Exploring a nanobody against a secreted protein from leotiomyceta

The target is a secreted protein from leotiomyceta: MKVSISLIVATLATSVFADLHYTGICVDNPAKGVTVYNKQATEKACAAYKNRNRGDAQWDRCPDCTLKSDHDILFYCQTAAQHIGGDELEYYCKQNGASSSIAW

The starting nanobody, numbered sequentially along its chain, is: QVQLVESGGGMVQPGGSLRLSCAASGFTVYNAKMSWVRRAPGKGPEWVSTISEGTDTTSYADSVKGRFTISRDNAKNTLYLQMNSLKPEDTALYYCTAKPVPTKPGDNPDRIYWGQGTQVTVSS

This is the structural model for those sequences.
Amino acid sequence: MKVSISLIVATLATSVFADLHYTGICVDNPAKGVTVYNKQATEKACAAYKNRNRGDAQWDRCPDCTLKSDHDILFYCQTAAQHIGGDELEYYCKQNGASSSIAW
Amino acid sequence: QVQLVESGGGMVQPGGSLRLSCAASGFTVYNAKMSWVRRAPGKGPEWVSTISEGTDTTSYADSVKGRFTISRDNAKNTLYLQMNSLKPEDTALYYCTAKPVPTKPGDNPDRIYWGQGTQVTVSS
């Protein structure tokens, strides 16, 4: 008879397990609270991840990584097969001059 | 220093309305390509709407056409998103983004600034 709905809206700093992601970008943080998309680093990191071959785990390769562009405002590396590891993307972003990465 | 601060998010029932605001500093919203981008839980970013620099030319994602209206107030240097007829699938973190027009030689034309987002939750 009664349905109990517990809605907890929480802003969580995600302490996630090593999750795999569909999309990612490289960013710079030139000041506290300021995030700036780094297009050049995102392009280079996406290409580097596409060429990656470290083993057989899902994050060790990204054969379908491709750069997507949406309305000249949203540029990201995309993998429909969910190959992007957060640490791996961040490595490539930093190698190409960015401060960090964001993955989804 | 460029900053974008979103506000106006909240919880609303299906069919309801919300108006998001994005207060900008460090550049003039009239001279920037301004956009709204959203991210639903477990999904990648989705472009929602754009208003062109120097004009009031607007564009919208198909999923929001007829329900959402992007606008700006140049005197307040603020971008808006009026959201009507909200649906559960509109639940997301909404980001304001800006691509300012370069004003000097050496400005990086590829810079796109992101706010920290404002949460919109549409549920019964």

Every structure and binding outcome here is computed, and none has been measured.

The starting design is the first template, the best design so far. Its S35, in CDR1, touches target I73, while I112, in CDR3, lies against target Y37, I73 and F75 and shares a backbone hydrogen bond with Y37. Is S35A/I112V bad news for binding?

Result: No, the predicted news is neutral, and the template stays. A35 still touches target I73, and V112 gives up only target F75, which suggests that this contact is dispensable.

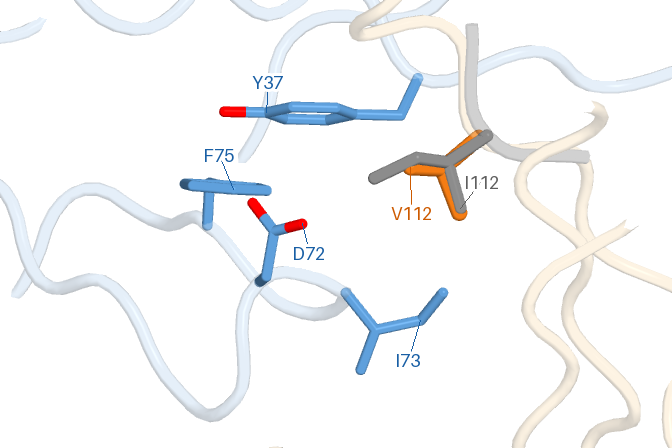
Binder I112V, with the old side chain in gray, the new one in orange, and target Y37, D72, I73 and F75 in blue. The close-ups each come from a single predicted structure, whose polar contacts are dashed; a bond that most other predictions lack is treated as absent in the text.

Beside binder I112 and its bond to target Y37, Y113 rests on target V36. Does the I112G/Y113W variant hold the target more tightly?

Result: Seemingly not; its predicted grip loosens, and it is set aside. No reliable bound arrangement emerges. Glycine may remove packing and make the backbone too flexible, though the bulkier W113 could also be responsible.

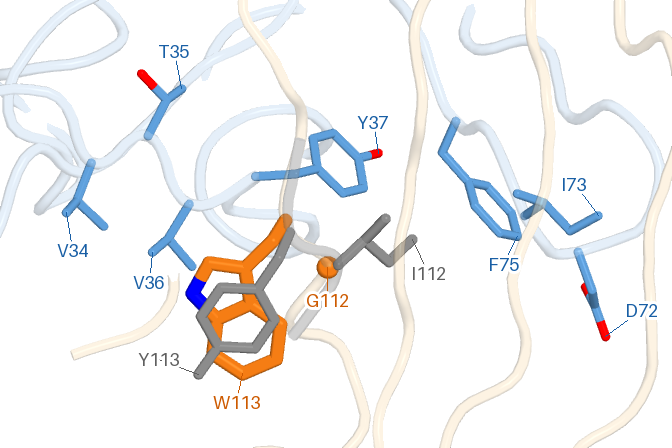
Binder I112G/Y113W near target V34, V36, Y37, I73 and F75.

Binder V101 and D107, both in CDR3, make no lasting contact with the target. Is V101T/D107E a stronger binder than the template, or a weaker one?

Result: Neither; it is predicted to bind about equally, so the template is unchanged. The new residues also stay off the target, which probably explains why these mild replacements are tolerated.

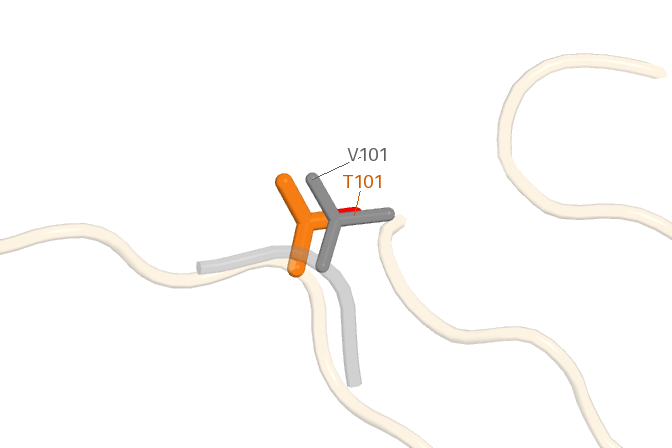
Binder V101T, with no target residue close enough to draw.

Binder R111, in CDR3, touches target V36, while I112 meets target Y37, I73 and F75. Does R111N/I112Y spell trouble for binding?

Result: Yes, predicted binding suffers, and neither replacement is kept. The binder cannot be placed with confidence, so no contacts reveal whether the lost charge or the new ring is at fault.

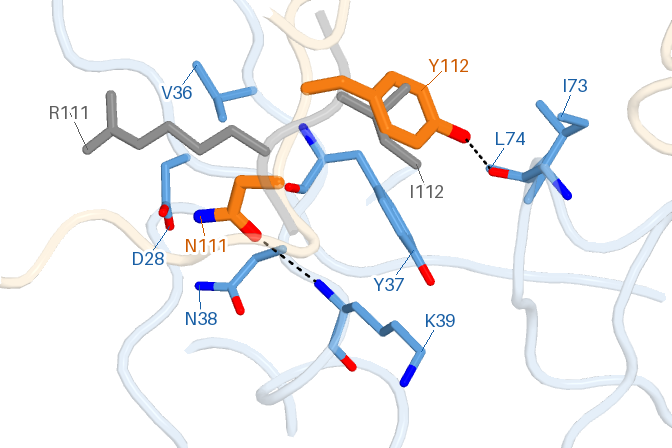
Binder R111N/I112Y near target D28, V36, Y37, I73 and L74.

In CDR3, D107, N108 and P109 have no steady partners, unlike I112 with its hold on target Y37, I73 and F75. Does D107E/N108P/P109E/I112W grip more tightly?

Result: Seemingly yes; predicted binding improves, and this variant becomes the template. W112 keeps the backbone bond and packing with target Y37, while the other new residues stay off the target. Binder P45 now reaches target Y76, W47 makes a backbone hydrogen bond to target D70, and R111 forms a salt bridge with target D28. Binder K33 lets go of target H71 and D72, and S35 leaves target I73. The large indole may reseat the binder in favor of framework contacts, but the neighboring replacements could also reshape the loop.

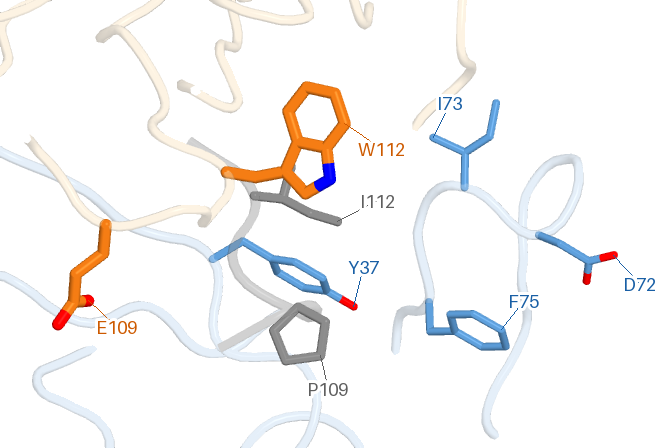
Binder P109E/I112W near target Y37, D72, I73 and F75.

Binder G54 in CDR2 and G106 in CDR3 both lack steady target contacts. Which better describes G54N/G106D, a stronger binder or a weaker one?

Result: A far stronger binder in the prediction, and it becomes the template. Neither new residue engages the target, but framework Y95 gains packing with target W104, and W112 with target L74. The salt bridge from R111 to target D28 disappears. Replacing flexible glycines may steady the loops, although the contacts alone do not explain so large a gain.

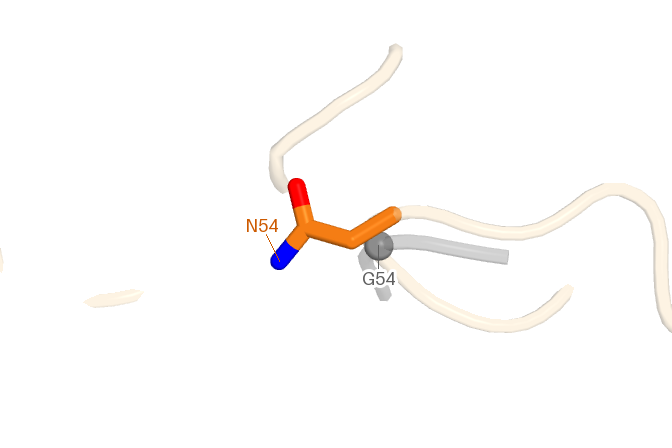
Binder G54N, with no target residue near enough to show.

In this template, W112 bonds to the backbone of target Y37 and presses against Y37, I73 and L74. Binder S52 and N54 in CDR2, like V101, have no steady partners. Is S52K/N54K/V101K/W112I bad news for binding?

Result: Yes, predicted binding suffers greatly, and the template stands. I112 keeps the backbone bond but trades target L74 for F75. The binder shifts, restoring the K33 salt bridge to target D72 while losing the W47 bond to target D70 and the hold of Y95 on target W104. The smaller residue at 112 may be responsible, though the added lysines cloud the picture.

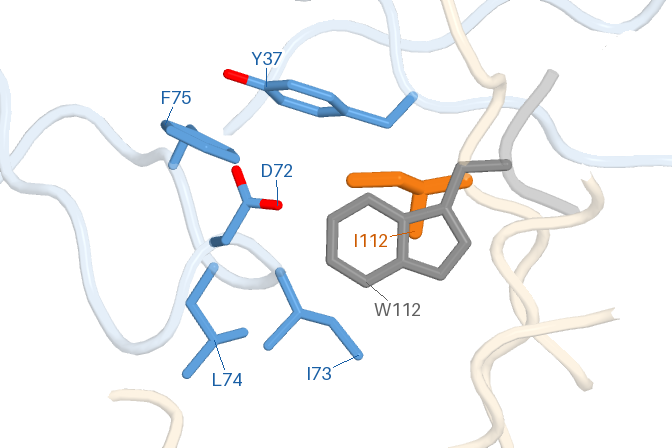
Binder W112I near target Y37, D72, I73, L74 and F75.

Binder R111 leans on target V36 and W112 on target Y37, I73 and L74, while S52 and E109 make no steady contact. Does S52K/E109D/R111E/W112I hold on more tightly?

Result: Seemingly not; its modelled grip loosens sharply, and it is dropped. The binder moves, E111 loses the target, and I112 touches only target I73, without the backbone bond. Framework R39 and P45 leave target W104 and Y76, respectively. A negative charge at 111, near target D28, may compound the loss of tryptophan.

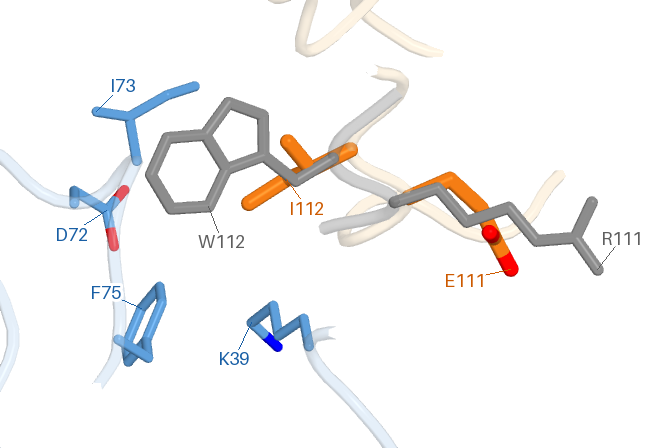
Binder R111E/W112I near target K39, D72, I73 and F75, with the old binder laid onto the new pose.

Of binder N54, D106, E109 and W112, only the tryptophan steadily touches the target, at Y37, I73 and L74. Does N54G/D106G/E109P/W112I, which restores their starting residues, make a stronger binder or a weaker one?

Result: A far weaker one by prediction, so the template stays. I112 loses target L74, and the binder repositions. K99 gains a salt bridge to target D72, but framework hydrogen bonds to target D70 and W104 vanish. The salt bridge apparently cannot make up for the losses.

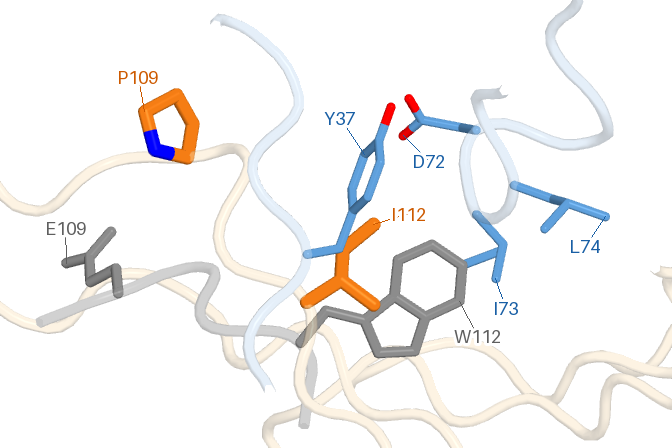
Binder E109P/W112I near target Y37, D72, I73 and L74.

Binder W112 anchors to target Y37, and Y113 covers target V34 and V36. Does W112M/Y113D hurt binding?

Result: Yes, computed binding falls steeply, and the pair is discarded. In a shifted complex, M112 touches target Y37, I73 and F75 but lacks the backbone bond, and D113 has no steady partner. Aspartate is probably a poor match for the nonpolar valines, and flexible methionine may not stand in for a flat ring.

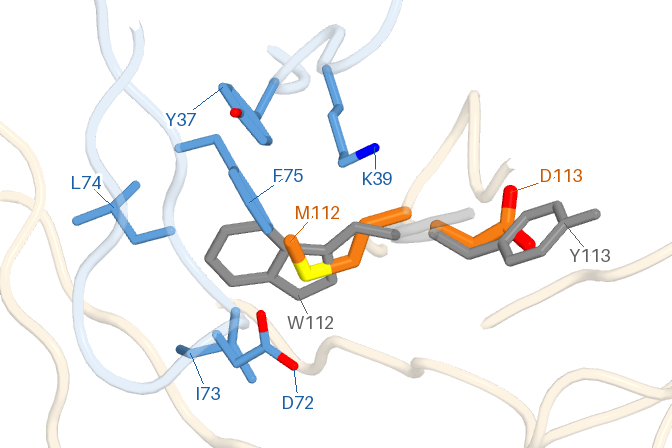
Binder W112M/Y113D near target Y37, I73, L74 and F75, with the old binder overlaid on the new pose.

Binder T55 in CDR2 and V101 sit off the interface, whereas R111 meets target V36 and W112 meets target Y37, I73 and L74. Does T55D/V101P/R111Y/W112I tighten the hold?

Result: Seemingly not; the predicted hold is far looser, and the template remains. Y111 keeps target V36 and adds a hydrogen bond to target D28, but I112 loses target L74. As the binder shifts, Y95 leaves target W104 and W114 leaves target I25. These losses seem to outweigh the new bond.

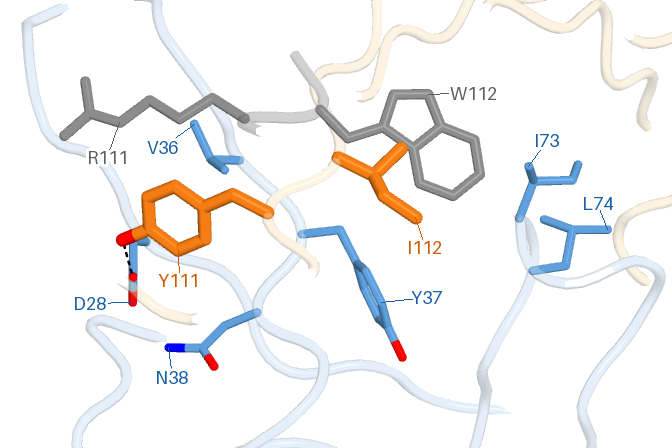
Binder R111Y/W112I near target D28, V36, Y37, I73 and L74.

Binder R111 and Y113 both touch target V36, and Y113 also reaches target V34. Is R111N/Y113F stronger or weaker than the template?

Result: Far weaker in the prediction, and it is not kept. Both new residues retain their valine contacts, while W112 slips off target L74 and W47 gains packing with target D70. Such small changes do not explain the drop. The arginine's charge or length, or the tyrosine's hydroxyl, may matter.

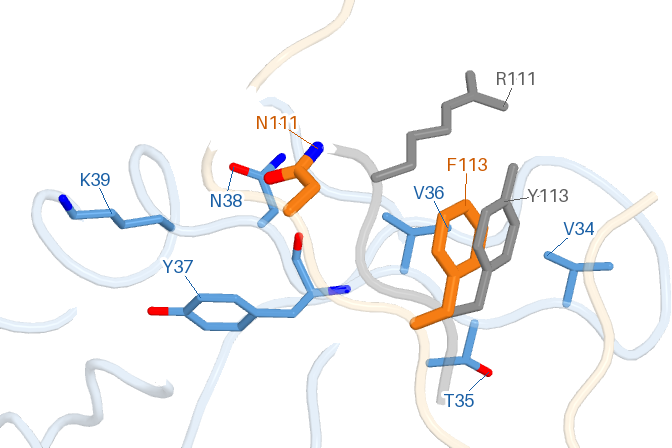
Binder R111N/Y113F near target V34, T35, V36 and Y37.

Binder V101, D106 and E109 lack steady contacts but share a loop with W112, which sits against target Y37, I73 and L74. Is V101T/D106G/E109P/W112I bad news?

Result: Yes, expected binding suffers badly, leaving the template in place. I112 holds only target Y37, and Y95 parts from target W104. V101T was tolerated earlier, so suspicion falls more on the other replacements.

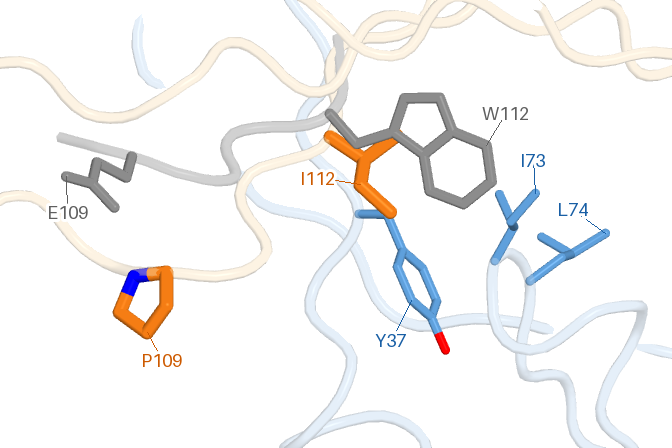
Binder E109P/W112I near target Y37, I73 and L74.

Binder K33 in CDR1 has no steady partner in this template, nor do D106 and E109, while W112 spans target Y37, I73 and L74. Does K33Y/D106G/E109P/W112I cling more tightly?

Result: Seemingly not; its computed grip is much looser, and it is set aside. Y33 bonds to the backbone of target H71 and touches I73, and I112 exchanges target L74 for F75. The binder shifts and sheds framework links to target V34, D70 and Y76, which the CDR1 gains apparently cannot offset.

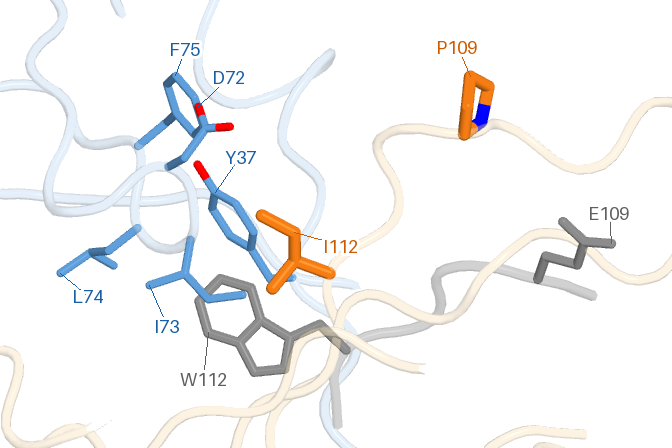
Binder E109P/W112I near target Y37, D72, I73, L74 and F75.

Binder P108 makes no lasting contact, while W112 lies on target Y37, I73 and L74. Which better describes P108D/W112I, stronger or weaker?

Result: Far weaker, as modelled, so the template is retained. I112 keeps the backbone bond but again favors target F75 over L74. The shifted binder recovers salt bridges from K33 and K99 to target D72 and loses framework links to target V34, Y76 and W104. This points toward a role for tryptophan, although losing the rigid proline may contribute.

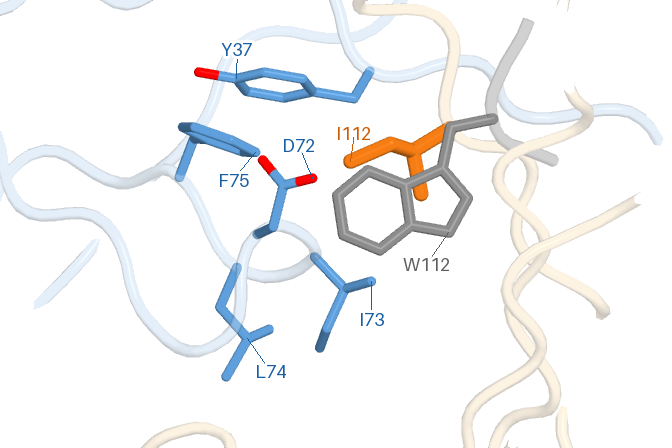
Binder W112I beside target Y37, D72, I73, L74 and F75.

Binder R111 touches target V36, W112 bonds to target Y37, and V101 and E109 have no steady partners. Does V101A/E109P/R111A/W112I harm binding?

Result: Yes, predicted binding drops a long way, and the variant is rejected. A111 makes no steady contact, and I112 abandons target Y37, lying against K39, I73 and F75 as the binder moves. Shrinking both side chains probably removes support for the backbone pairing.

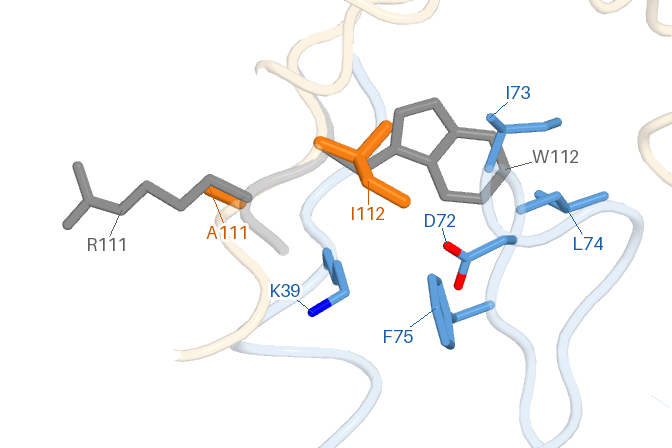
Binder R111A/W112I near target K39, I73, L74 and F75, with the old binder superimposed on the new pose.

The best design overall carries G54N/G106D/D107E/N108P/P109E/I112W. It has a confidently modelled interface and is predicted to bind far better than the start.

Its sequence is: QVQLVESGGGMVQPGGSLRLSCAASGFTVYNAKMSWVRRAPGKGPEWVSTISENTDTTSYADSVKGRFTISRDNAKNTLYLQMNSLKPEDTALYYCTAKPVPTKPDEPEDRWYWGQGTQVTVSS

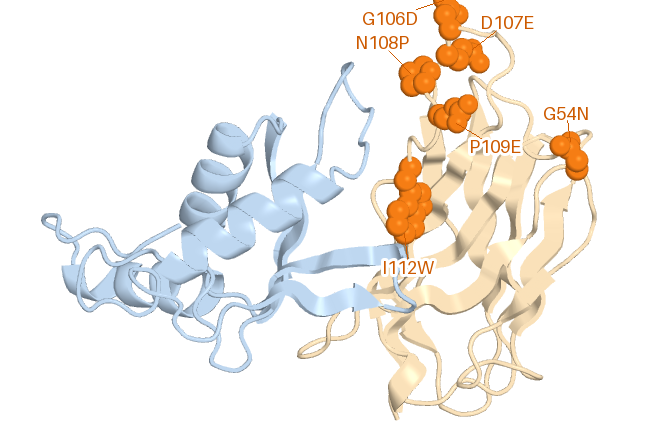
The whole final complex, with the target pale blue, the binder pale orange and the side chains that differ from the start as orange spheres.

The predictions favor a binder whose positions 111 to 114 run along the target's V34 to Y37 loop, with backbone bonds from W112 to target Y37 and from W114 to target T35. They favor arginine at 111, tyrosine at 113 over the target's valines, and large aromatic tryptophans at 112 and 114, both reaching target L74. The framework supplies the rest: R39 and Y95 offer hydrogen bonds and packing to target W104, P45 fits against target L74, Y76 and W104, W47 meets target D70 and H71, and Q1 touches target V34. Away from the interface, they favor N54 and D106 over a pair of glycines, along with E107, P108 and E109.

Because the replacements come in groups, none earns credit alone. Still, the predictions argue against swapping W112 for isoleucine or methionine, placing small or acidic residues at 111 or an acidic one at 113, and assuming that R111N/Y113F is safe because its contacts survive. They also favor keeping the framework seated on the target over gaining salt bridges to target D72 or packing with target F75.